A methionine surrounded by acidic and amide side chains is the most distinctive residue of this site on the viral A-type inclusion protein. It lies on a helical face that continues through a patch of carboxylates to a pair of tyrosines.

Target sequence: MKQLTILLACCCLMVACNDGANESEERKDGFSETAKTPEDSLYKLVMEGHDIGMAKMGKLRGLQQQAQRSLDSLNKLSSSENKAQWQQTLMDIQEDLNYAEYSMNTWMEEFNTDSAKDNPELRLEYLRTEQDKVEKVKNNILSSIQRADSIFKK

The starting design was a minibinder of 69 residues: QFRFPRRWRRKKREFRQRYLQFLQRFLSGGNNQDWRRFQQAAYSMSDEEREQFRQQRRQLMLQQQQQQQ

Computed backbone of the complex, before any changes:
């Protein structure tokens, strides 16, 4: 199975976003505003990670059900040359899907939109930390789905 | 019914033995609720610890397959 086409779409976006977020907006010189604050940039990245992950939760739950149905059917077989190997594969998939769901739910419960809003330095540190966390959550969701799709095909 | 409190992380050896017991019941067509609740008890572990338990599951299933041959 080839992954070429997915990498092409990702590369173009990363080059456009250098660390312009380290610059505070200059006072007006008669032109329109052009730079976002570091806080705004970080918050948008946090919400982007959350939104990408949440968009996949319906499919994730469907794959959880499919993995469970497959395990139930496989467990009823009295013998099969590959039964234990398929059980392990399906349990791996189920564990990944379940953990990915847990990680998103937990992140949403713990994320505080207003944390440290009165202290700019602490606010930025909080948003940097939450960006790292939600990126891991997003990647757990996407990779769990990709693995399940590769096994279930179609 | 059995419960899995969060303090299980401080007693890894006891957790491992109970993990193996629940896995054997699941493989024998047992109750999926106990297995799912047991999986949830591992969610607070590190990525490395969760992978270690997955490898232990794989080894146990190979052992059970050999005993049933």
């Amino acid at each position: 199975m080839k992954q070429l086409t997915i990498l092409l779409a990702c590369c173009c976006l990363m080059v456009a976003c250098n660390d312009g977020a380290n610059e505070s907006e200059e006072r007006k010189d008669g032109f329109s505003e052009t730079a976002k604050t570091p806080e705004d940039s970080l918050y948008k990245l946090v919400m982007e990670g959350h939104d990408i992950g949440m968009a996949k939760m319906g499919k994730l739950r469907g794959l959880q059900q499919q993995a469970q149905r497959s395990l139930d059917s496989l467990n009823k077989l009295s013998s099969s040359e590959n039964k234990a190997q398929w059980q392990q594969t399906l349990m791996d998939i189920q564990e990944d899907l379940n953990y990915a769901e847990y990680s998103m739910n937990t992140w949403m419960e713990e994320f505080n939109t207003d944390s440290a809003k009165d202290n700019p330095e602490l606010r930025l540190e909080y948003l940097r930390t939450e960006q790292d966390k939600v990126e891991k959550v997003k990647n757990n969701i996407l990779s769990s789905i990709q693995r399940a799709d590769s096994i279930f095909k179609k | 019914q059995f419960r899995f409190p969060r303090r299980w992380r401080r007693k890894k050896r006891e957790f491992r033995q109970r993990y193996l017991q629940f896995l054997q019941r699941f493989l024998s067509g047992g109750n999926n609720q106990d297995w799912r609740r047991f999986q949830q008890a591992a969610y607070s572990m590190s990525d490395e610890e969760r992978e270690q338990f997955r490898q232990q599951r794989r080894q146990l299933m190979l052992q059970q397959q050999q005993q049933q041959q």

Every structure and binding outcome here was computed, with outcomes judged from the predicted interfaces and nothing measured. Each step mutated the template, the best design up to that point.

## Step 1: positions 27, 39 and 54

With L27P, Q39E and R54E, predicted binding was far weaker. The binder's Arg54, on helix 3, had formed salt bridges with the target's Asp92, Glu95 and Asp96, while Gln39, on helix 2, had lain against Glu95. The variant could not be placed reliably, so its contacts were unknown. The new glutamates probably repelled this acidic patch, and proline may have disturbed helix 1.

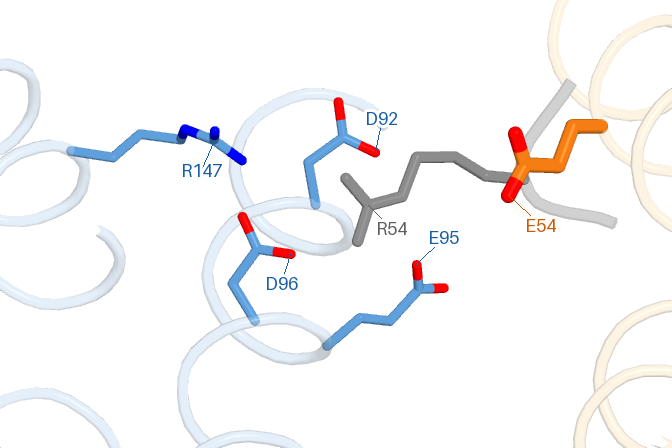
R54E laid onto the earlier pose near Asp92, Glu95, Asp96 and Arg147, with the old side chain gray, the new one orange and target residues blue. Here and below, any dashes link polar atoms that lie close in one sampled model; the text follows the consensus of the predictions, so the two can differ.

## Step 2: positions 43, 50 and 57

Y43R, R50F and R57K made the modelled interface deteriorate sharply. The binder's Tyr43 had rested on the target's Asn98, Tyr99 and Tyr102, Arg50 had hydrogen-bonded to Tyr99, and Arg57 had paired with Asp92 and Glu95. No dependable arrangement emerged. Phenylalanine cannot donate that hydrogen bond, and lysine keeps arginine's charge without its flat, branched tip.

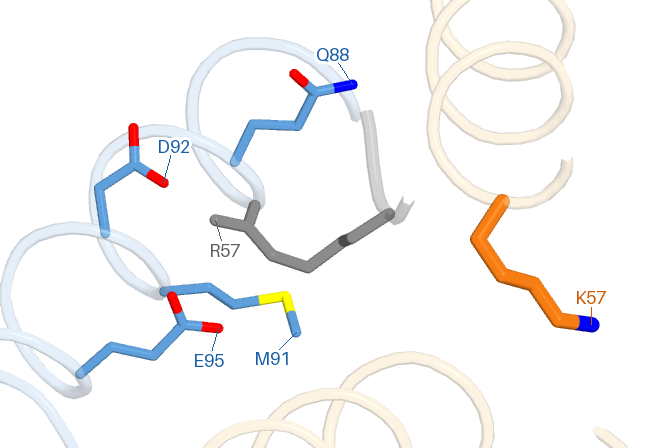
R57K laid onto the earlier pose beside the target's Gln88, Met91, Asp92 and Glu95.

## Step 3: positions 39, 50, 54 and 62

Predicted binding became much weaker after Q39M, R50A, R54M and L62G. The position of the binder was now uncertain. Neither alanine nor methionine could replace the polar links from Arg50 to the target's Tyr99 and from Arg54 to its carboxylates. Glycine may also have loosened helix 3.

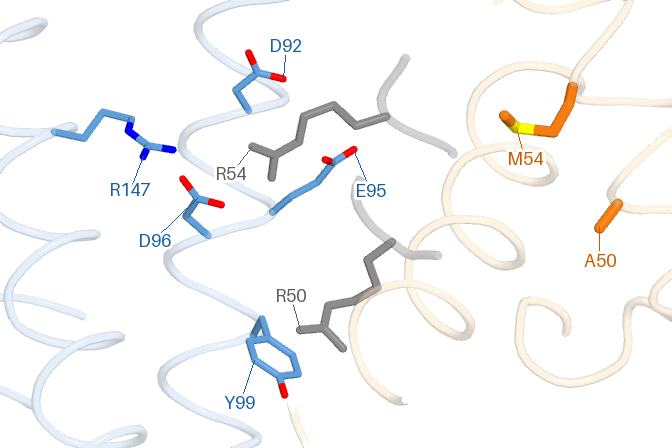
R54M and R50A laid onto the earlier pose near the target's Asp92, Glu95, Asp96 and Tyr99.

## Step 4: positions 19, 27, 54 and 57

The mutations Y19M, L27K, R54L and R57F caused a large deterioration of the modelled interface. The binder's Tyr19 and Leu27 had only grazed the target, whereas Arg54 and Arg57 had both engaged its Asp92 and Glu95. Hydrophobic replacements would leave those acids without these partners, a plausible reason why no clear binding mode appeared.

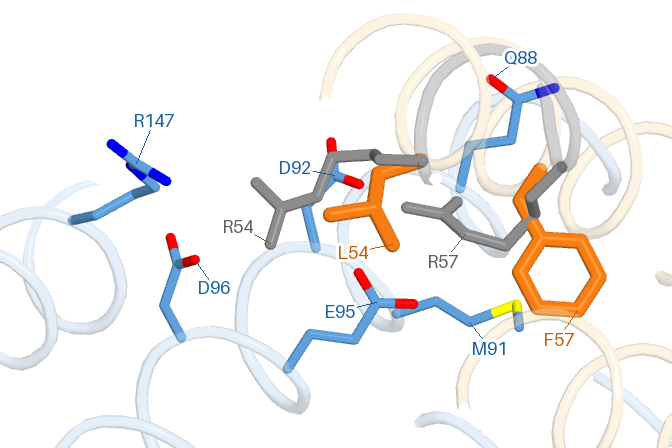
R54L and R57F laid onto the earlier pose near the target's Met91, Asp92, Glu95 and Asp96.

## Step 5: positions 27, 39 and 58

L27H, Q39N and R58T left predicted binding far weaker. The binder's Gln39 had hydrogen-bonded to the target's Asn98, and Arg58 had leaned on Gln88 while pairing with Asp92. The complex was too uncertain to read, but asparagine has less reach than glutamine, and threonine cannot form a salt bridge.

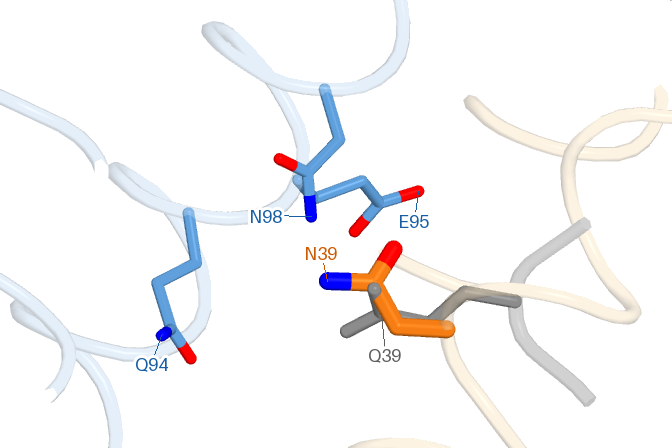
Q39N beside the target's Gln94, Glu95 and Asn98.

## Step 6: positions 32, 54 and 61

Under N32H, R54K and M61L, the modelled interface deteriorated. The binder's Met61 had nestled among the target's Ala84, Gln87, Gln88 and Met91, a space that branched leucine might fill less well. Lysine preserved the charge of Arg54, yet the placement again became unreliable, suggesting that charge there was not enough in this combination.

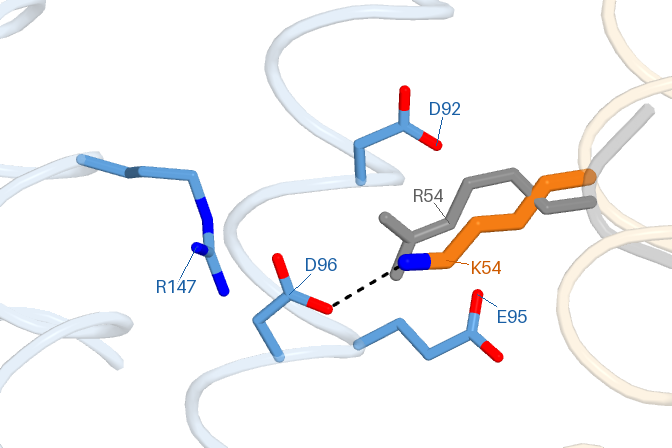
R54K beside the target's Asp92, Glu95, Asp96 and Arg147.

## Step 7: positions 43, 50 and 62

Y43H, R50K and L62V gave much weaker predicted binding. The binder's Tyr43 and Arg50 had both touched the target's Tyr99, while Leu62 had merely brushed Gln88. The replacements were fairly conservative, and without a trustworthy complex the contacts did not explain so large a loss.

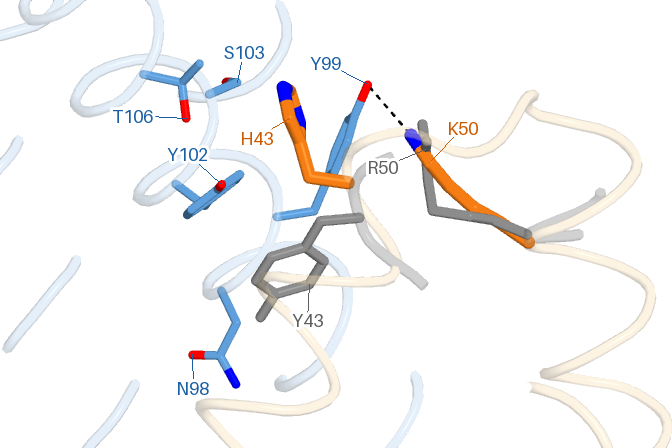
Y43H and R50K near the target's Asn98, Tyr99 and Tyr102.

## Step 8: positions 32, 39 and 58

The modelled interface deteriorated greatly with N32A, Q39K and R58Y. No settled binding mode was found. Lysine at binder position 39 might have suited the target's nearby Glu95, but tyrosine at 58 gave up the charge that had paired with Asp92.

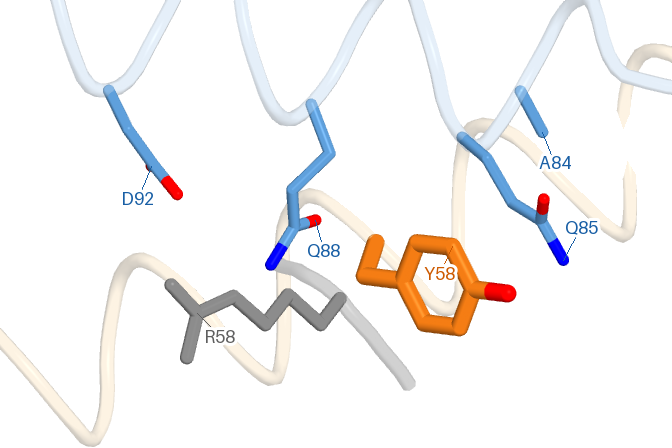
R58Y beside the target's Ala84, Gln85, Gln88 and Asp92.

## Step 9: positions 43, 47, 57 and 58

Far weaker predicted binding followed Y43E, D47G, R57N and R58Q. The binder's Arg57 and Arg58 had shared the target's Asp92. Amides can hydrogen-bond to a carboxylate but cannot balance its charge, and Glu43 added acid to an already acidic face. These changes may explain why the binder could not be located with confidence.

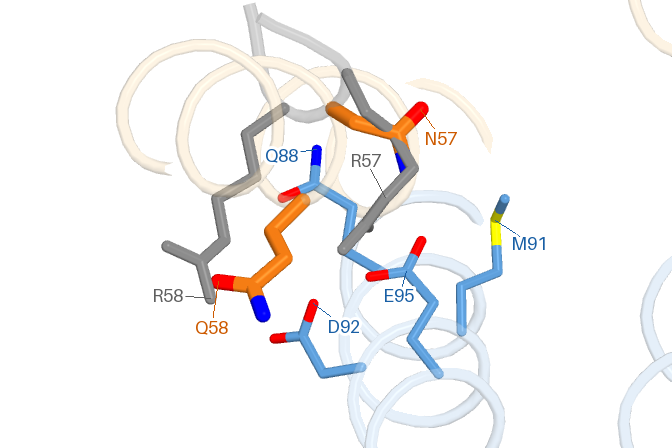
R57N and R58Q laid onto the earlier pose near the target's Gln88, Met91, Asp92 and Glu95.

## Step 10: positions 26, 57, 58 and 62

After F26Y, R57F, R58Q and L62K, the modelled interface deteriorated severely. The binder's Phe26, on helix 1, had touched the target's Met91. Tyrosine retained the ring, but the salt bridges from positions 57 and 58 were no longer possible. The unresolved complex said little about the tyrosine itself.

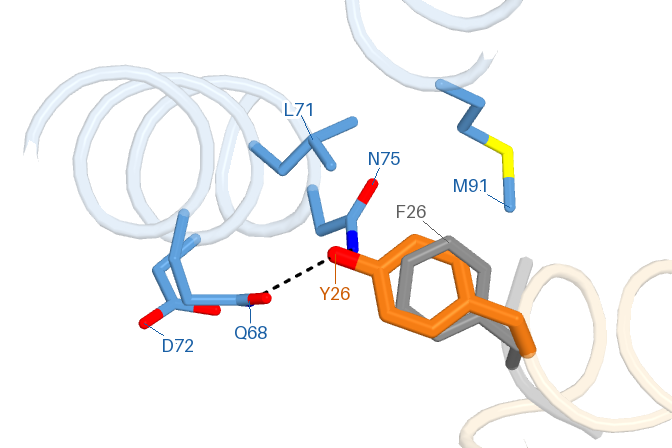
F26Y near the target's Gln68, Leu71, Asp72, Asn75 and Met91.

## Step 11: positions 32, 43 and 57

N32L, Y43I and R57V produced much weaker predicted binding. The binder's Arg57 had lain along the target's Met91 while reaching Asp92 and Glu95, and short, neutral valine could hardly do both. Isoleucine and valine also favor helices poorly. The variant's own contacts remained undetermined.

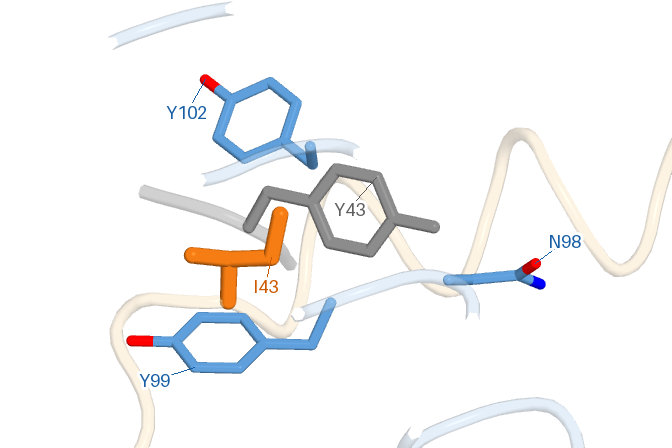
Y43I beside the target's Asn98, Tyr99 and Tyr102.

## Step 12: positions 30, 31, 39 and 65

With G30E, N31E, Q39L and Q65L, the modelled interface improved, and this variant became the template. Where the binder's Gln39 had touched the target's Glu95 and hydrogen-bonded to Asn98, Leu39 lay against Asn98, Tyr99 and Tyr102. Aromatic rings offer good surfaces for a leucine. Leu65 made firmer contact with Ala84, while the loop glutamates had no steady partner.

Elsewhere, the binder's Tyr19 gained a hydrogen bond to Glu95, and Trp35 moved from Met91 toward Gln94 and Asn98. Better hydrophobic packing was a likely contributor, although no mutation was tested alone.

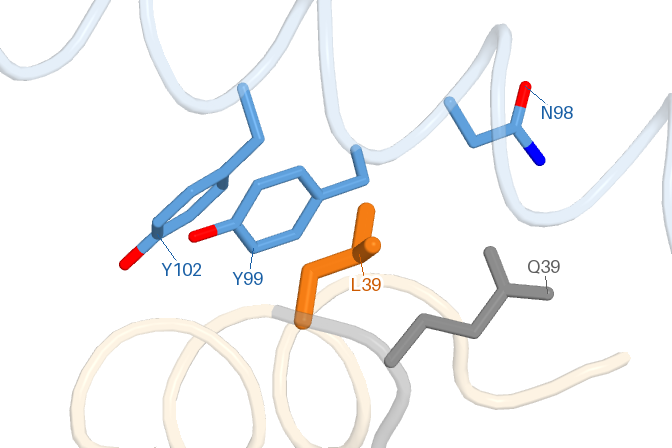
Q39L beside the target's Asn98, Tyr99 and Tyr102, with the old binder laid onto the new pose.

## Step 13: positions 26, 31 and 35

Predicted binding was weaker with F26Y, E31N and W35Y. The binder's Trp35 had spanned the target's Gln94, Glu95 and Asn98, whereas Tyr35 touched Met91 and hydrogen-bonded to Glu95. Tyr26 bonded to the target's Gln68 but lost the packing on Leu71. The binder shifted, taking Leu39 off Asn98 and Tyr99 and breaking the bond from Tyr19 to Glu95. The new hydrogen bonds apparently did not repay these losses.

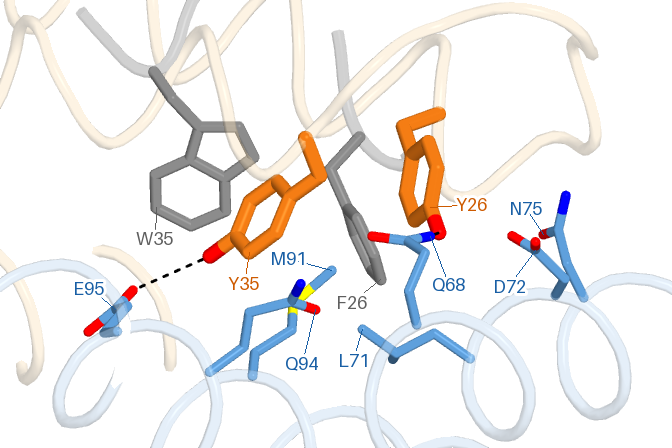
F26Y and W35Y near the target's Gln68, Leu71, Asn75, Met91, Gln94 and Glu95.

## Step 14: positions 58, 65 and 68

R58D, L65K and Q68R brought a steep deterioration of the modelled interface. The binder's Arg58 had paired with the target's Asp92, which aspartate would probably repel, and Lys65 replaced a leucine that had covered Ala84. The binder's Gln68 had only skimmed Ser79. No credible docking remained.

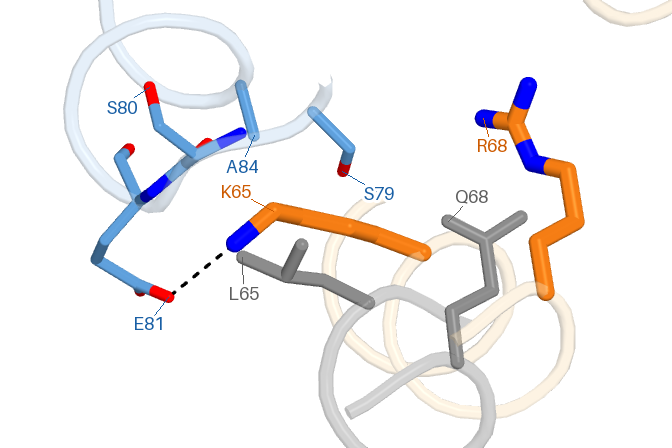
L65K and Q68R near the target's Ser79, Ser80, Glu81 and Ala84.

## Step 15: positions 22, 43 and 58

F22V, Y43N and R58K made predicted binding stronger and were carried into the new template. The binder's Lys58 kept both the contact with the target's Gln88 and the salt bridge to Asp92. Asn43 gave up tyrosine's packing on Tyr99, Ser103 and Thr106, but stayed on Tyr102 and hydrogen-bonded to Asn98. Position 22 had no steady contact before or after.

As the binder shifted, its Leu27 reached Gln87 and Met91, while Tyr19 lost its bond to Glu95. The smaller side chains may have allowed a different seating, but the credit could not be divided.

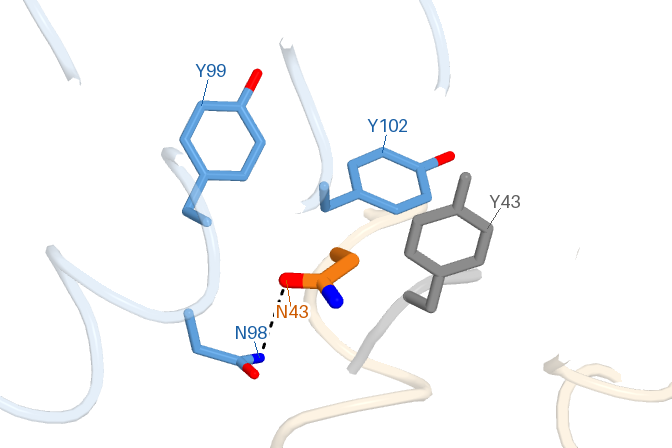
Y43N beside the target's Asn98, Tyr99 and Tyr102, with the old binder laid onto the new pose.

## Step 16: positions 7, 18 and 26

The modelled interface improved with R7Q, R18E and F26Y, and all three entered the template. Binder positions 7 and 18 made no lasting target contact. Tyr26 kept phenylalanine's contacts with the target's Leu71, Asn75 and Met91, and added hydrogen bonds to Gln87 and the backbone of Leu71. Tyrosine's hydroxyl suits such a mixed polar and nonpolar surface.

The binder moved again, returning Tyr19 to Glu95 while Leu27 and Trp35 left Met91. Since F26Y had also appeared in steps 10 and 13, any benefit probably depended on its surroundings.

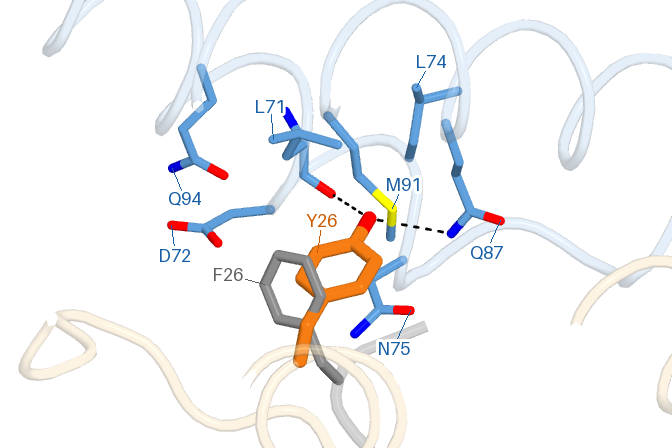
F26Y among the target's Leu71, Asn75, Gln87 and Met91.

## Step 17: positions 41, 46 and 63

A41L, S46D and Q63E resulted in far weaker predicted binding. None of these binder positions held a steady target contact, before or after. Nevertheless the binder shifted: Tyr19 left the target's Glu95, and Tyr26 traded its bond to the Leu71 backbone for one to Gln68. Direct contacts did not explain this, though altered helix packing or added negative charge might.

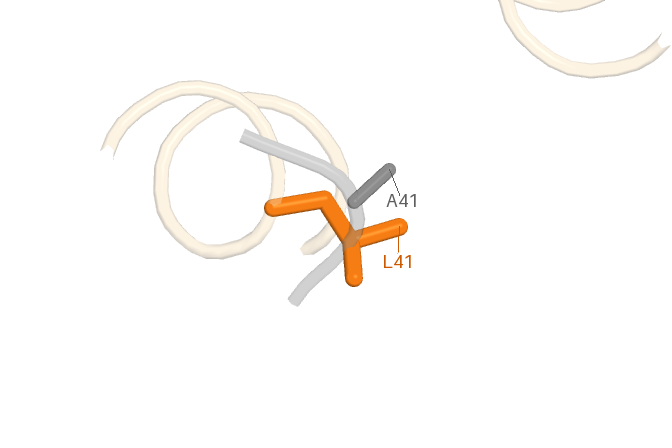
A41L with the old binder laid onto the new pose, and no target residue close enough to draw.

## What the target wanted

The template from step 16 was the best design overall, with a confidently modelled interface and far stronger predicted binding than the start.

Final sequence: QFRFPRQWRRKKREFRQEYLQVLQRYLSGEENQDWRRFLQAANSMSDEEREQFRQQRKQLMLQQLQQQQ

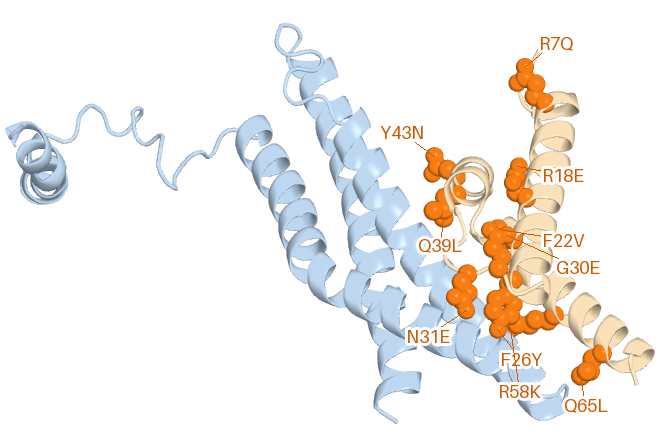
The final complex, with the target pale blue, the binder pale orange and side chains that differ from the start as orange spheres.

The predictions favored positive charge along binder helix 3, facing the target's Asp92, Glu95 and Asp96: arginine at 54 and 57, and lysine or arginine at 58. They also favored keeping Arg50 against Tyr99. Around the target's Met91, the preferred design placed Leu23, Met61 and Tyr26, the last adding hydrogen bonds to Leu71 and Gln87. Further along, Tyr19 and the broad ring of Trp35 met Glu95, and Leu39 covered Tyr99 and Tyr102, with a smaller asparagine accepted at 43. Leu65 lay on Ser80 and Glu81 at the other edge.

The predictions argued against acidic or neutral replacements at 54, 57 and 58, and against assuming that conservative swaps or positions outside the interface were harmless. Because mutations always came in groups, these preferences remained inferences about combinations.